# Fitting a nanobody to a PaaI family thioesterase

A tryptophan projects from a helix of this Corynebacterium PaaI family thioesterase, with a glutamate on one side, hydrophobic residues on the other and a β-strand nearby. The structures and outcomes described here all come from computer prediction, and none has been confirmed by experiment.

Target sequence: MGIEVLEQSAGKVVARIPITGNRQFRGVLHGGAIIALGEAAGWGALIHASSFGMGAVGVDINATHHRTGLSGFATATATAIKLGRMLASYEVVVNDDGERLSTIRVTNAIIGMST

Starting nanobody: QVQLVESGGGLVQPGGSLRLSCAASGSTLSNLIIGWYRQAPGKQRELVAHILSDGTTYYADSVKGRFTISRDNAKNTVYLQMNSLKPEDTAVYYCNEERPRYRNGIYYFSPRGDSWGQGTQVTVSS

This is the structural model for those sequences.
């Protein structure tokens, strides 16, 4: 998919994917690529969990697709809504050249890793 | 591919201090996640501390408050400052790049299994 991470922290993750290389039907960006960009919140949750020596597991993702991406890059911006000890929640907005393509809500649980 | 070399180990008395160095070549450290691990005889290698590219740190409970991990991007080196050393800190210390992993729905960091160096011996003994 050619995903490129532009910014990475517990509070914010920015990632993008070229639309041209991720077309599926009639030259438009496919929904699977948009959902893969929504996983940017999982990486933010992992960074948050790493402060506790812990990992993260996805417990909810909900996506609404508003528009189809046609060219350039689809850019996901995951912004933390709440970073807690047990849960990390994010809003992810996927844009193409200033146009909102998708709105995604992601919740991850913070889990202990076995020794 | 980054290559990491550990140094700075030695023999110290209890209560003493050492600073370990993790020097990188073949790539810059600025965007990497570096973990310090240790392995005592007969035990599994354990994570002691790590530092993420954004400066986020973690310390194992057994070293928290005594050890400090830091990054010097100009020298392409990650340091582990070890203060108030105890006999139970005796081990070979390794640094390694940590990679984010996603497996079976779980996000976690793990070291690169194919890139362990020789490590540096720390011995705390009176």
């Amino acid at each position: 998919m050619g995903i490129e991470v532009l910014e990475q922290s517990a509070g914010k993750v920015v990632a993008r994917i070229p639309i041209t290389g991720n077309r599926q039907f009639r030259g438009v960006l496919h929904g699977g690529a948009i959902i893969a960009l929504g996983e940017a919140a999982g990486w933010g949750a992992l960074i948050h969990a790493s402060s506790f020596g812990m990992g993260a597991v996805g417990v909810d993702i909900n996506a609404t697709h508003h528009r189809t991406g046609l060219s350039g890059f689809a850019t996901a911006t995951a912004t933390a809504i709440k970073l807690g000890r047990m849960l990390a929640s994010y809003e992810v907005v996927v844009n193409d050249d200033g146009e909102r393509l998708s709105t995604i809500r992601v919740t991850n649980a913070i889990i202990g890793m076995s020794t | 591919q980054v290559q990491l070399v550990e140094s700075g180990g030695g023999l110290v008395q209890p209560g003493g201090s050492l600073r370990l160095s993790c020097a990188a070549s073949g790539s810059t450290l600025s965007n990497l996640i570096i973990g310090w691990y240790r392995q005592a005889p007969g035990k599994q290698r354990e994570l002691v501390a790590h530092i993420l590219s954004d400066g986020t740190t973690y310390y194992a409970d057994s070293v928290k408050g005594r050890f400090t991990i830091s990054r010097d991007n100009a020298k392409n080196t990650v340091y582990l400052q070890m203060n108030s050393l105890k006999p139970e800190d005796t081990a070979v210390y390794y640094c390694n790049e940590e990679r984010p992993r996603y497996r079976n729905g779980i996000y976690y960091f793990s070291p690169r299994g194919d890139s362990w160096g020789q490590g540096t011996q720390v011995t705390v003994s009176s």

The nanobody's CDR3 loop covers this tryptophan, Trp43, and the target strand around Ala56, while CDR2 meets the helix near Ser50. Every change is made in the binder. Each design is built from and compared with the current lead, initially the starting nanobody.

## CDR3 between helix and strand

Tyr102→Arg replaces a residue with no steady target contact. The design performs about as well in silico as the current lead and is not kept. Arginine forms a salt bridge with target Glu39 and lies against Trp43, but these plausible contacts bring no clear gain.

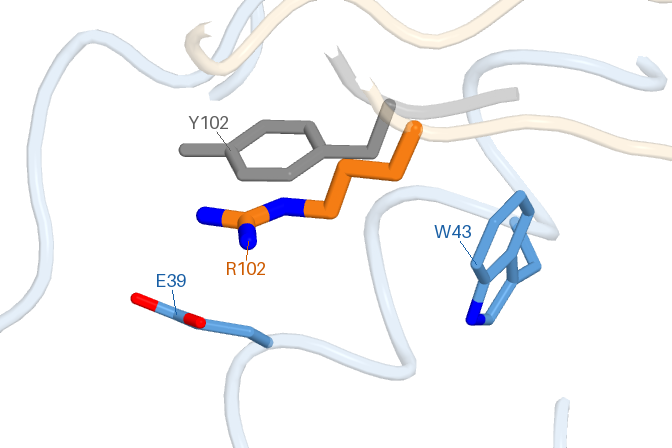
Tyr102→Arg, with the old side chain in gray, the new one in orange and target Glu39 and Trp43 in blue. Dashes in these pictures mark polar contacts in a single prediction; the text counts only contacts that most of the models share.

Tyr108→Lys alters a residue resting on target Met113. This design underperforms in silico and is dropped. It cannot be placed reliably on the target, perhaps because a charged, flexible lysine covers methionine less well than a flat ring.

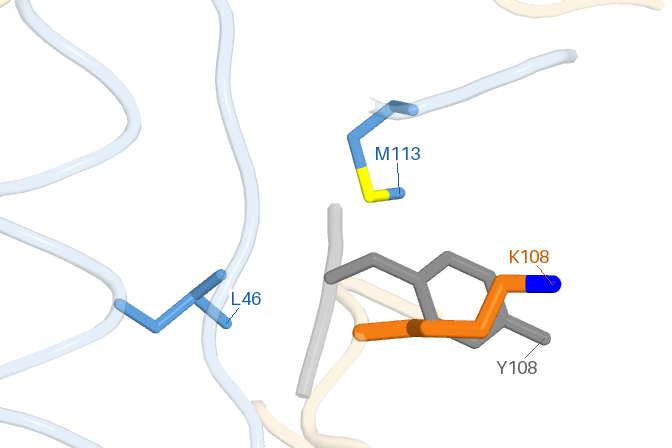
Tyr108→Lys beside target Leu46 and Met113.

In Pro100→Leu/Ile106→Thr, the original proline touches target Trp43, and the isoleucine meets Val57, Ile111 and Met113. The pair underperforms badly in silico and is discarded. Its placement is uncertain. Polar threonine may suit that hydrophobic patch poorly, though either change could be responsible.

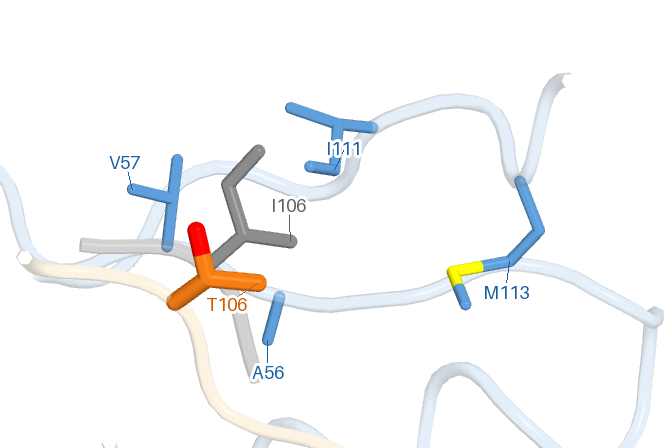
Ile106→Thr near target Ala56, Val57, Ile111 and Met113.

Asp54→Phe/Tyr102→Asn replaces a CDR2 aspartate that grazes target Gln8, Ser9 and Ile47, along with the unengaged tyrosine. The result is roughly a tie in silico, so the current lead stays. Phe54 rests on target Gln8, Asn102 hydrogen-bonds to target Glu39, and binder Gly105 gains a backbone hydrogen bond with target Gly58. Binder Ile106 loses target Ile111, and gains and losses may cancel.

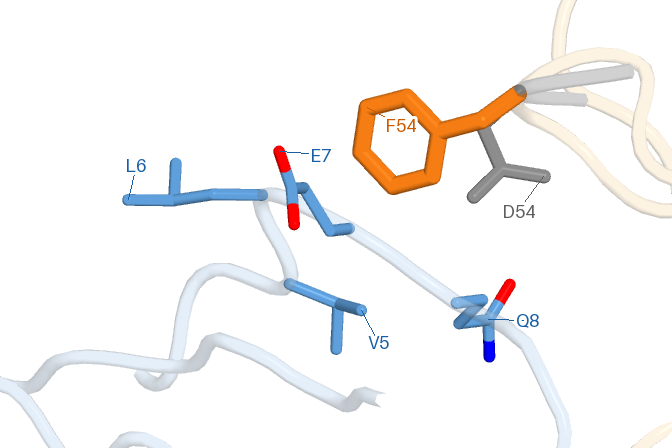
Asp54→Phe near target Val5 through Gln8, with the old binder laid onto the new pose.

Tyr107→Phe/Tyr108→Ile changes neighboring rings. The first contacts target Gly42, Trp43, Leu46 and Ala56, sharing a backbone hydrogen bond with Ala56, while the second covers Met113. In silico the design underperforms and is set aside. No dependable arrangement emerges. Losing the ring at 108 would fit the lysine result, but the two changes are not separated here.

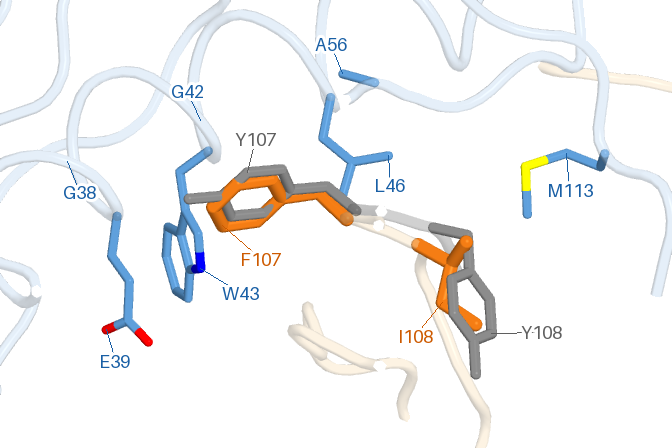
Tyr107→Phe/Tyr108→Ile beside target Trp43, Leu46, Ala56 and Met113.

## CDR2 at the end of the helix

Tyr58→Lys replaces a ring lying across target Ser51, Phe52 and Gly53. The design runs about level in silico and is not adopted. Lysine finds no steady partner and the nanobody shifts: binder Asn31 hydrogen-bonds to target Leu6 and Gln8, and binder Ile33 also meets Gln8. These gains may offset the missing ring and some lost CDR3 contacts with target Trp43, Ile111 and Met113.

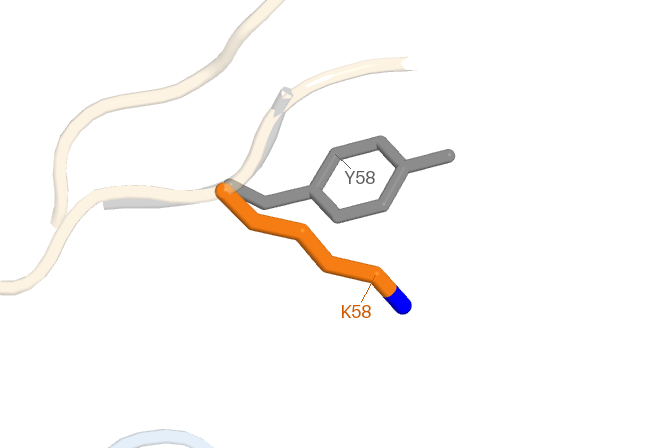
Tyr58→Lys, with the old binder laid onto the new pose.

Tyr58→Phe/Arg101→Lys removes that same ring's hydroxyl and exchanges a CDR3 arginine with no steady contact. The combination underperforms in silico and is left behind. Its position on the target is unresolved, so contacts cannot explain the loss.

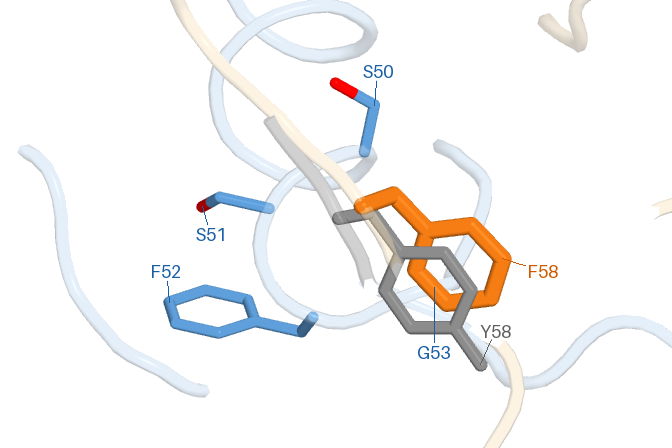
Tyr58→Phe beside target Ser50 through Gly53.

Thr57→Pro/Tyr58→Leu changes the same tyrosine and a threonine that brushes target Ser51. It underperforms by a wide margin in silico, leaving the current lead in place. The model finds no convincing fit. Since position 58 tolerates lysine, suspicion falls on proline, which constrains the backbone, although leucine may contribute.

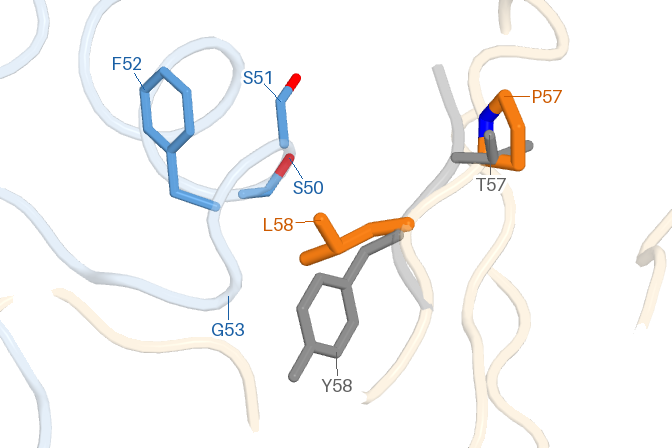
Thr57→Pro/Tyr58→Leu near target Ser50 through Gly53, with the variant laid onto the earlier design's pose.

## Both loops along the helix face

Thr57→Ile/Tyr107→Phe alters the threonine beside target Ser51 and the ring between target Trp43 and Ala56. The design outperforms in silico and becomes the current lead. Phe107 retains the tyrosine's contacts, including the backbone hydrogen bond, suggesting that the hydroxyl is dispensable. Ile57 still only brushes target Ser51, but binder Thr56 now settles against it. Neither change can take sole credit.

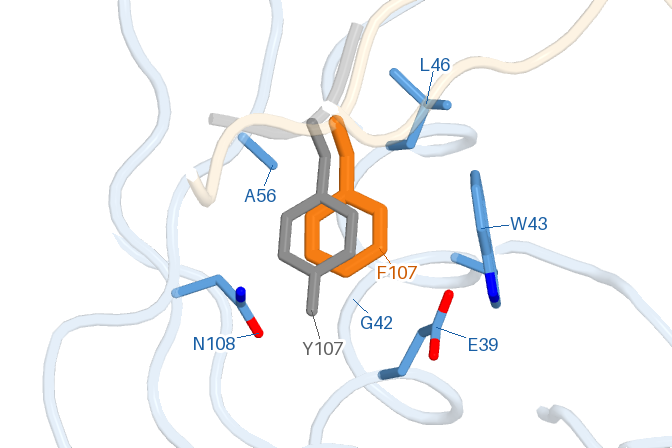
Tyr107→Phe among target Gly42, Trp43, Leu46 and Ala56.

His50→Leu/Tyr58→Ser replaces a histidine that touches target Ser50 and hydrogen-bonds to its backbone, plus the ring over target Ser51 through Gly53. This pair underperforms heavily in silico and is dropped. No reliable placement remains, possibly because CDR2 gives up neighboring footholds together, and leucine's side chain cannot form the hydrogen bond.

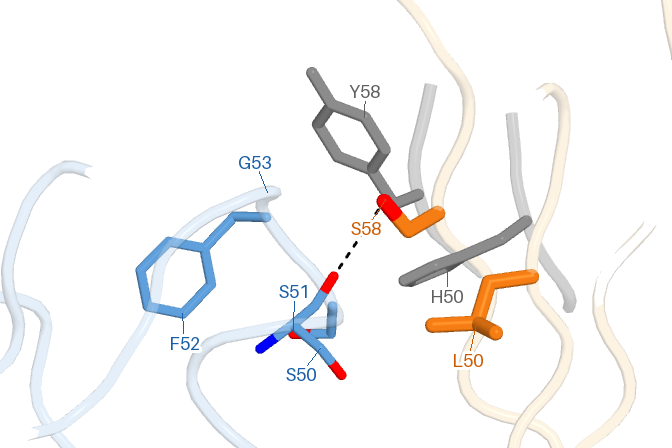
His50→Leu/Tyr58→Ser beside target Ser50 through Gly53.

Ile57→Thr/Phe107→Leu restores threonine near target Ser51 and replaces the ring touching target Gly42, Trp43, Leu46 and Ala56. In silico it underperforms sharply, and the current lead stands. Its geometry is uncertain. Because the starting nanobody accommodates Thr57, the likelier cause is leucine, which lacks a broad, flat face to span helix and strand.

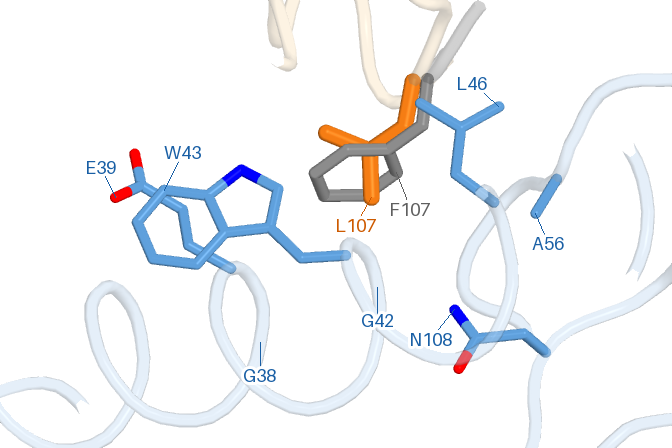
Phe107→Leu among target Gly42, Trp43, Leu46 and Ala56.

## Around target Trp43 and Met113

Pro100→Met/Arg101→Val changes the proline resting on target Trp43 and an arginine that now grazes it. The pair outperforms in silico, and both changes carry forward. Met100 reaches target Gln8, Leu46 and Ile47 as well as Trp43, while Val101 remains peripheral. Methionine's long, flexible side chain plausibly covers more hydrophobic surface, though valine may also help.

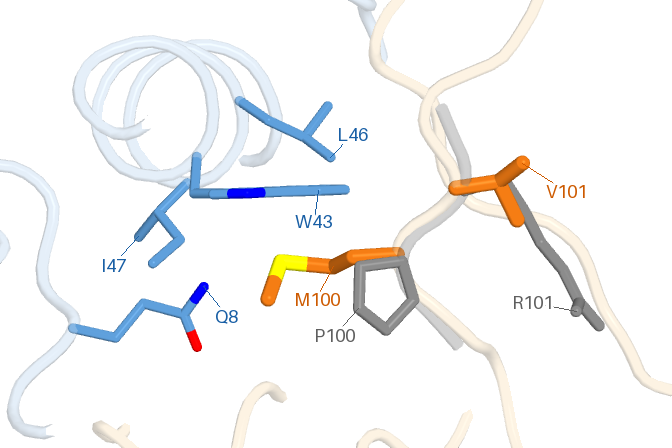
Pro100→Met/Arg101→Val near target Gln8, Trp43, Leu46 and Ile47.

Tyr108→Met/Phe109→Trp replaces the ring on target Met113 and its neighbor on target Leu46 and Ser50. The design greatly underperforms in silico and is discarded. Met108 still meets target Met113, but Trp109 keeps only target Leu46. Binder Ile106 and Phe107 gain target Ile111 and Glu39, respectively, without rescuing it. Tryptophan may be too bulky, or the ring at 108 may again be missed.

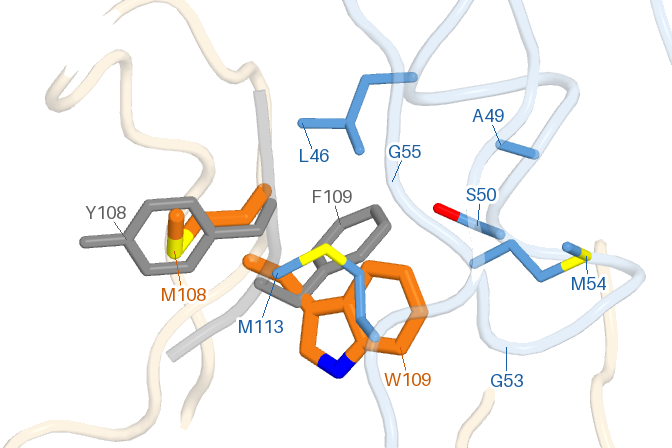
Tyr108→Met/Phe109→Trp near target Leu46, Ser50 and Met113.

In Leu52→Ala/Tyr102→Arg, the outgoing leucine contacts target Ile47 and Ser50, and the tyrosine by now rests on target Trp43. Outperforming in silico, this design becomes the current lead. Arg102 lies against target Trp43 and forms a salt bridge with Glu39. Ala52 only skims target Ile47, while binder Asp54 meets target Ser9 and hydrogen-bonds to the Ala10 backbone. Arginine alone is neutral in the starting nanobody, so the gain may come from the smaller alanine or from arginine's altered surroundings.

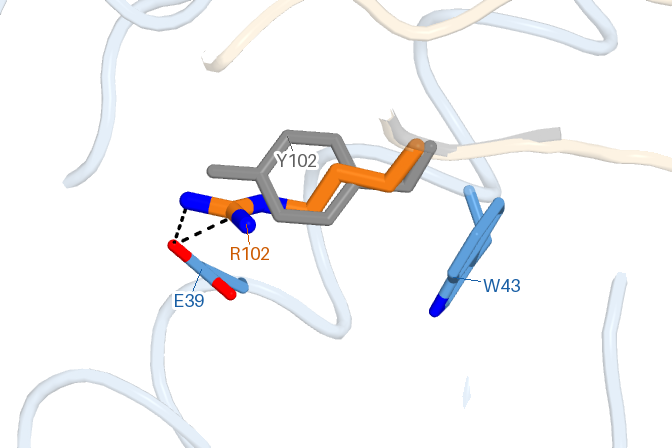
Tyr102→Arg beside target Glu39 and Trp43.

Ile57→Thr/Tyr108→Lys revisits the light contact with target Ser51 and the ring on target Met113. It underperforms in silico and is not retained. Lys108 merely grazes target Leu46 and Met113. Despite new contacts from CDR1 and a hydrogen bond from binder His50, some packing against target Trp43, Ser50 and Phe52 disappears. The result again suggests that lysine is a poor partner for the methionine.

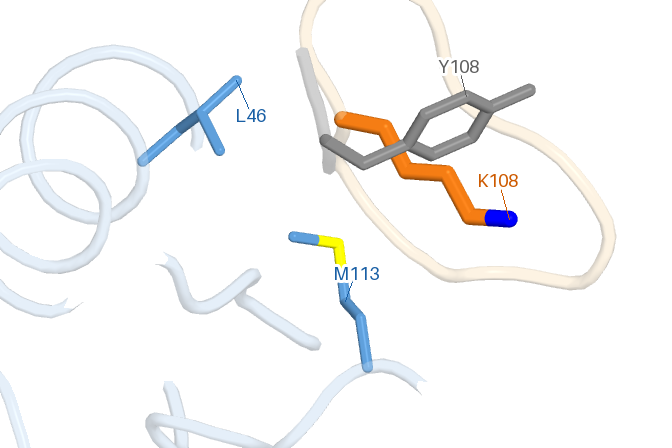
Tyr108→Lys near target Leu46 and Met113.

## CDR1 beside the interface

Ile33→Val shortens a side chain with no steady target contact. This design outperforms in silico and is kept. Valine has no steady partner either, but binder His50 gains a hydrogen bond to target Ser50. The effect is presumably indirect, with the smaller residue perhaps letting the histidine adjust.

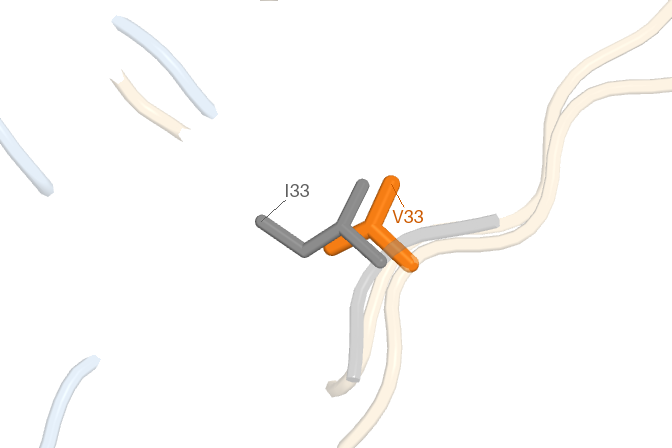
Ile33→Val in the nanobody's CDR1.

## What the target wants from a binder

The best design overall carries Ile33→Val/Leu52→Ala/Thr57→Ile/Pro100→Met/Arg101→Val/Tyr102→Arg/Tyr107→Phe. It far outperforms the starting nanobody in silico, and its interface is predicted with confidence.

Final nanobody: QVQLVESGGGLVQPGGSLRLSCAASGSTLSNLVIGWYRQAPGKQRELVAHIASDGTIYYADSVKGRFTISRDNAKNTVYLQMNSLKPEDTAVYYCNEERMVRRNGIFYFSPRGDSWGQGTQVTVSS

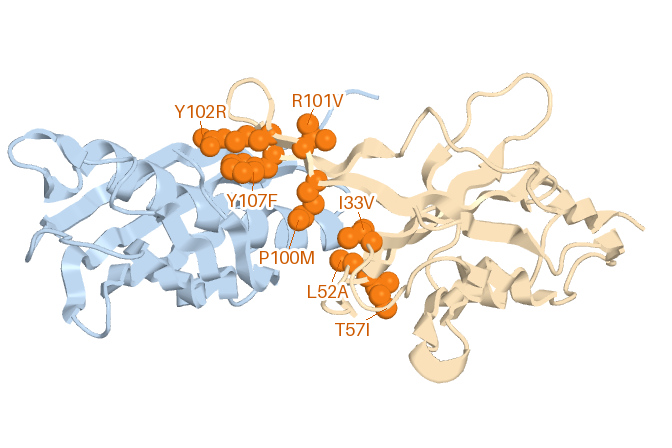
The final complex, with the target in pale blue, the binder in pale orange and side chains that differ from the start as orange spheres.

The predictions favor a largely hydrophobic CDR3 spanning helix and strand. At its center, binder position 107 suits an aromatic ring, with its backbone hydrogen-bonded to target Ala56. Around it, flexible Met100 covers target Trp43, Ile106 and Tyr108 cover target Met113, and Phe109 meets target Leu46, Ile47 and Ser50. Binder Arg102 complements target Glu39, although that salt bridge alone gives no clear predicted benefit.

In CDR2, the favored design hydrogen-bonds through His50 and Asp54 and rests Thr56 and Tyr58 on the target helix's end, with smaller side chains at binder positions 52 and, in CDR1, 33. The predictions argue against losing the binder's ring at 108. More tentatively, since these changes come in pairs, they disfavor leucine at 107, threonine at 106, tryptophan at 109, proline at 57, and removing His50 and Tyr58 together.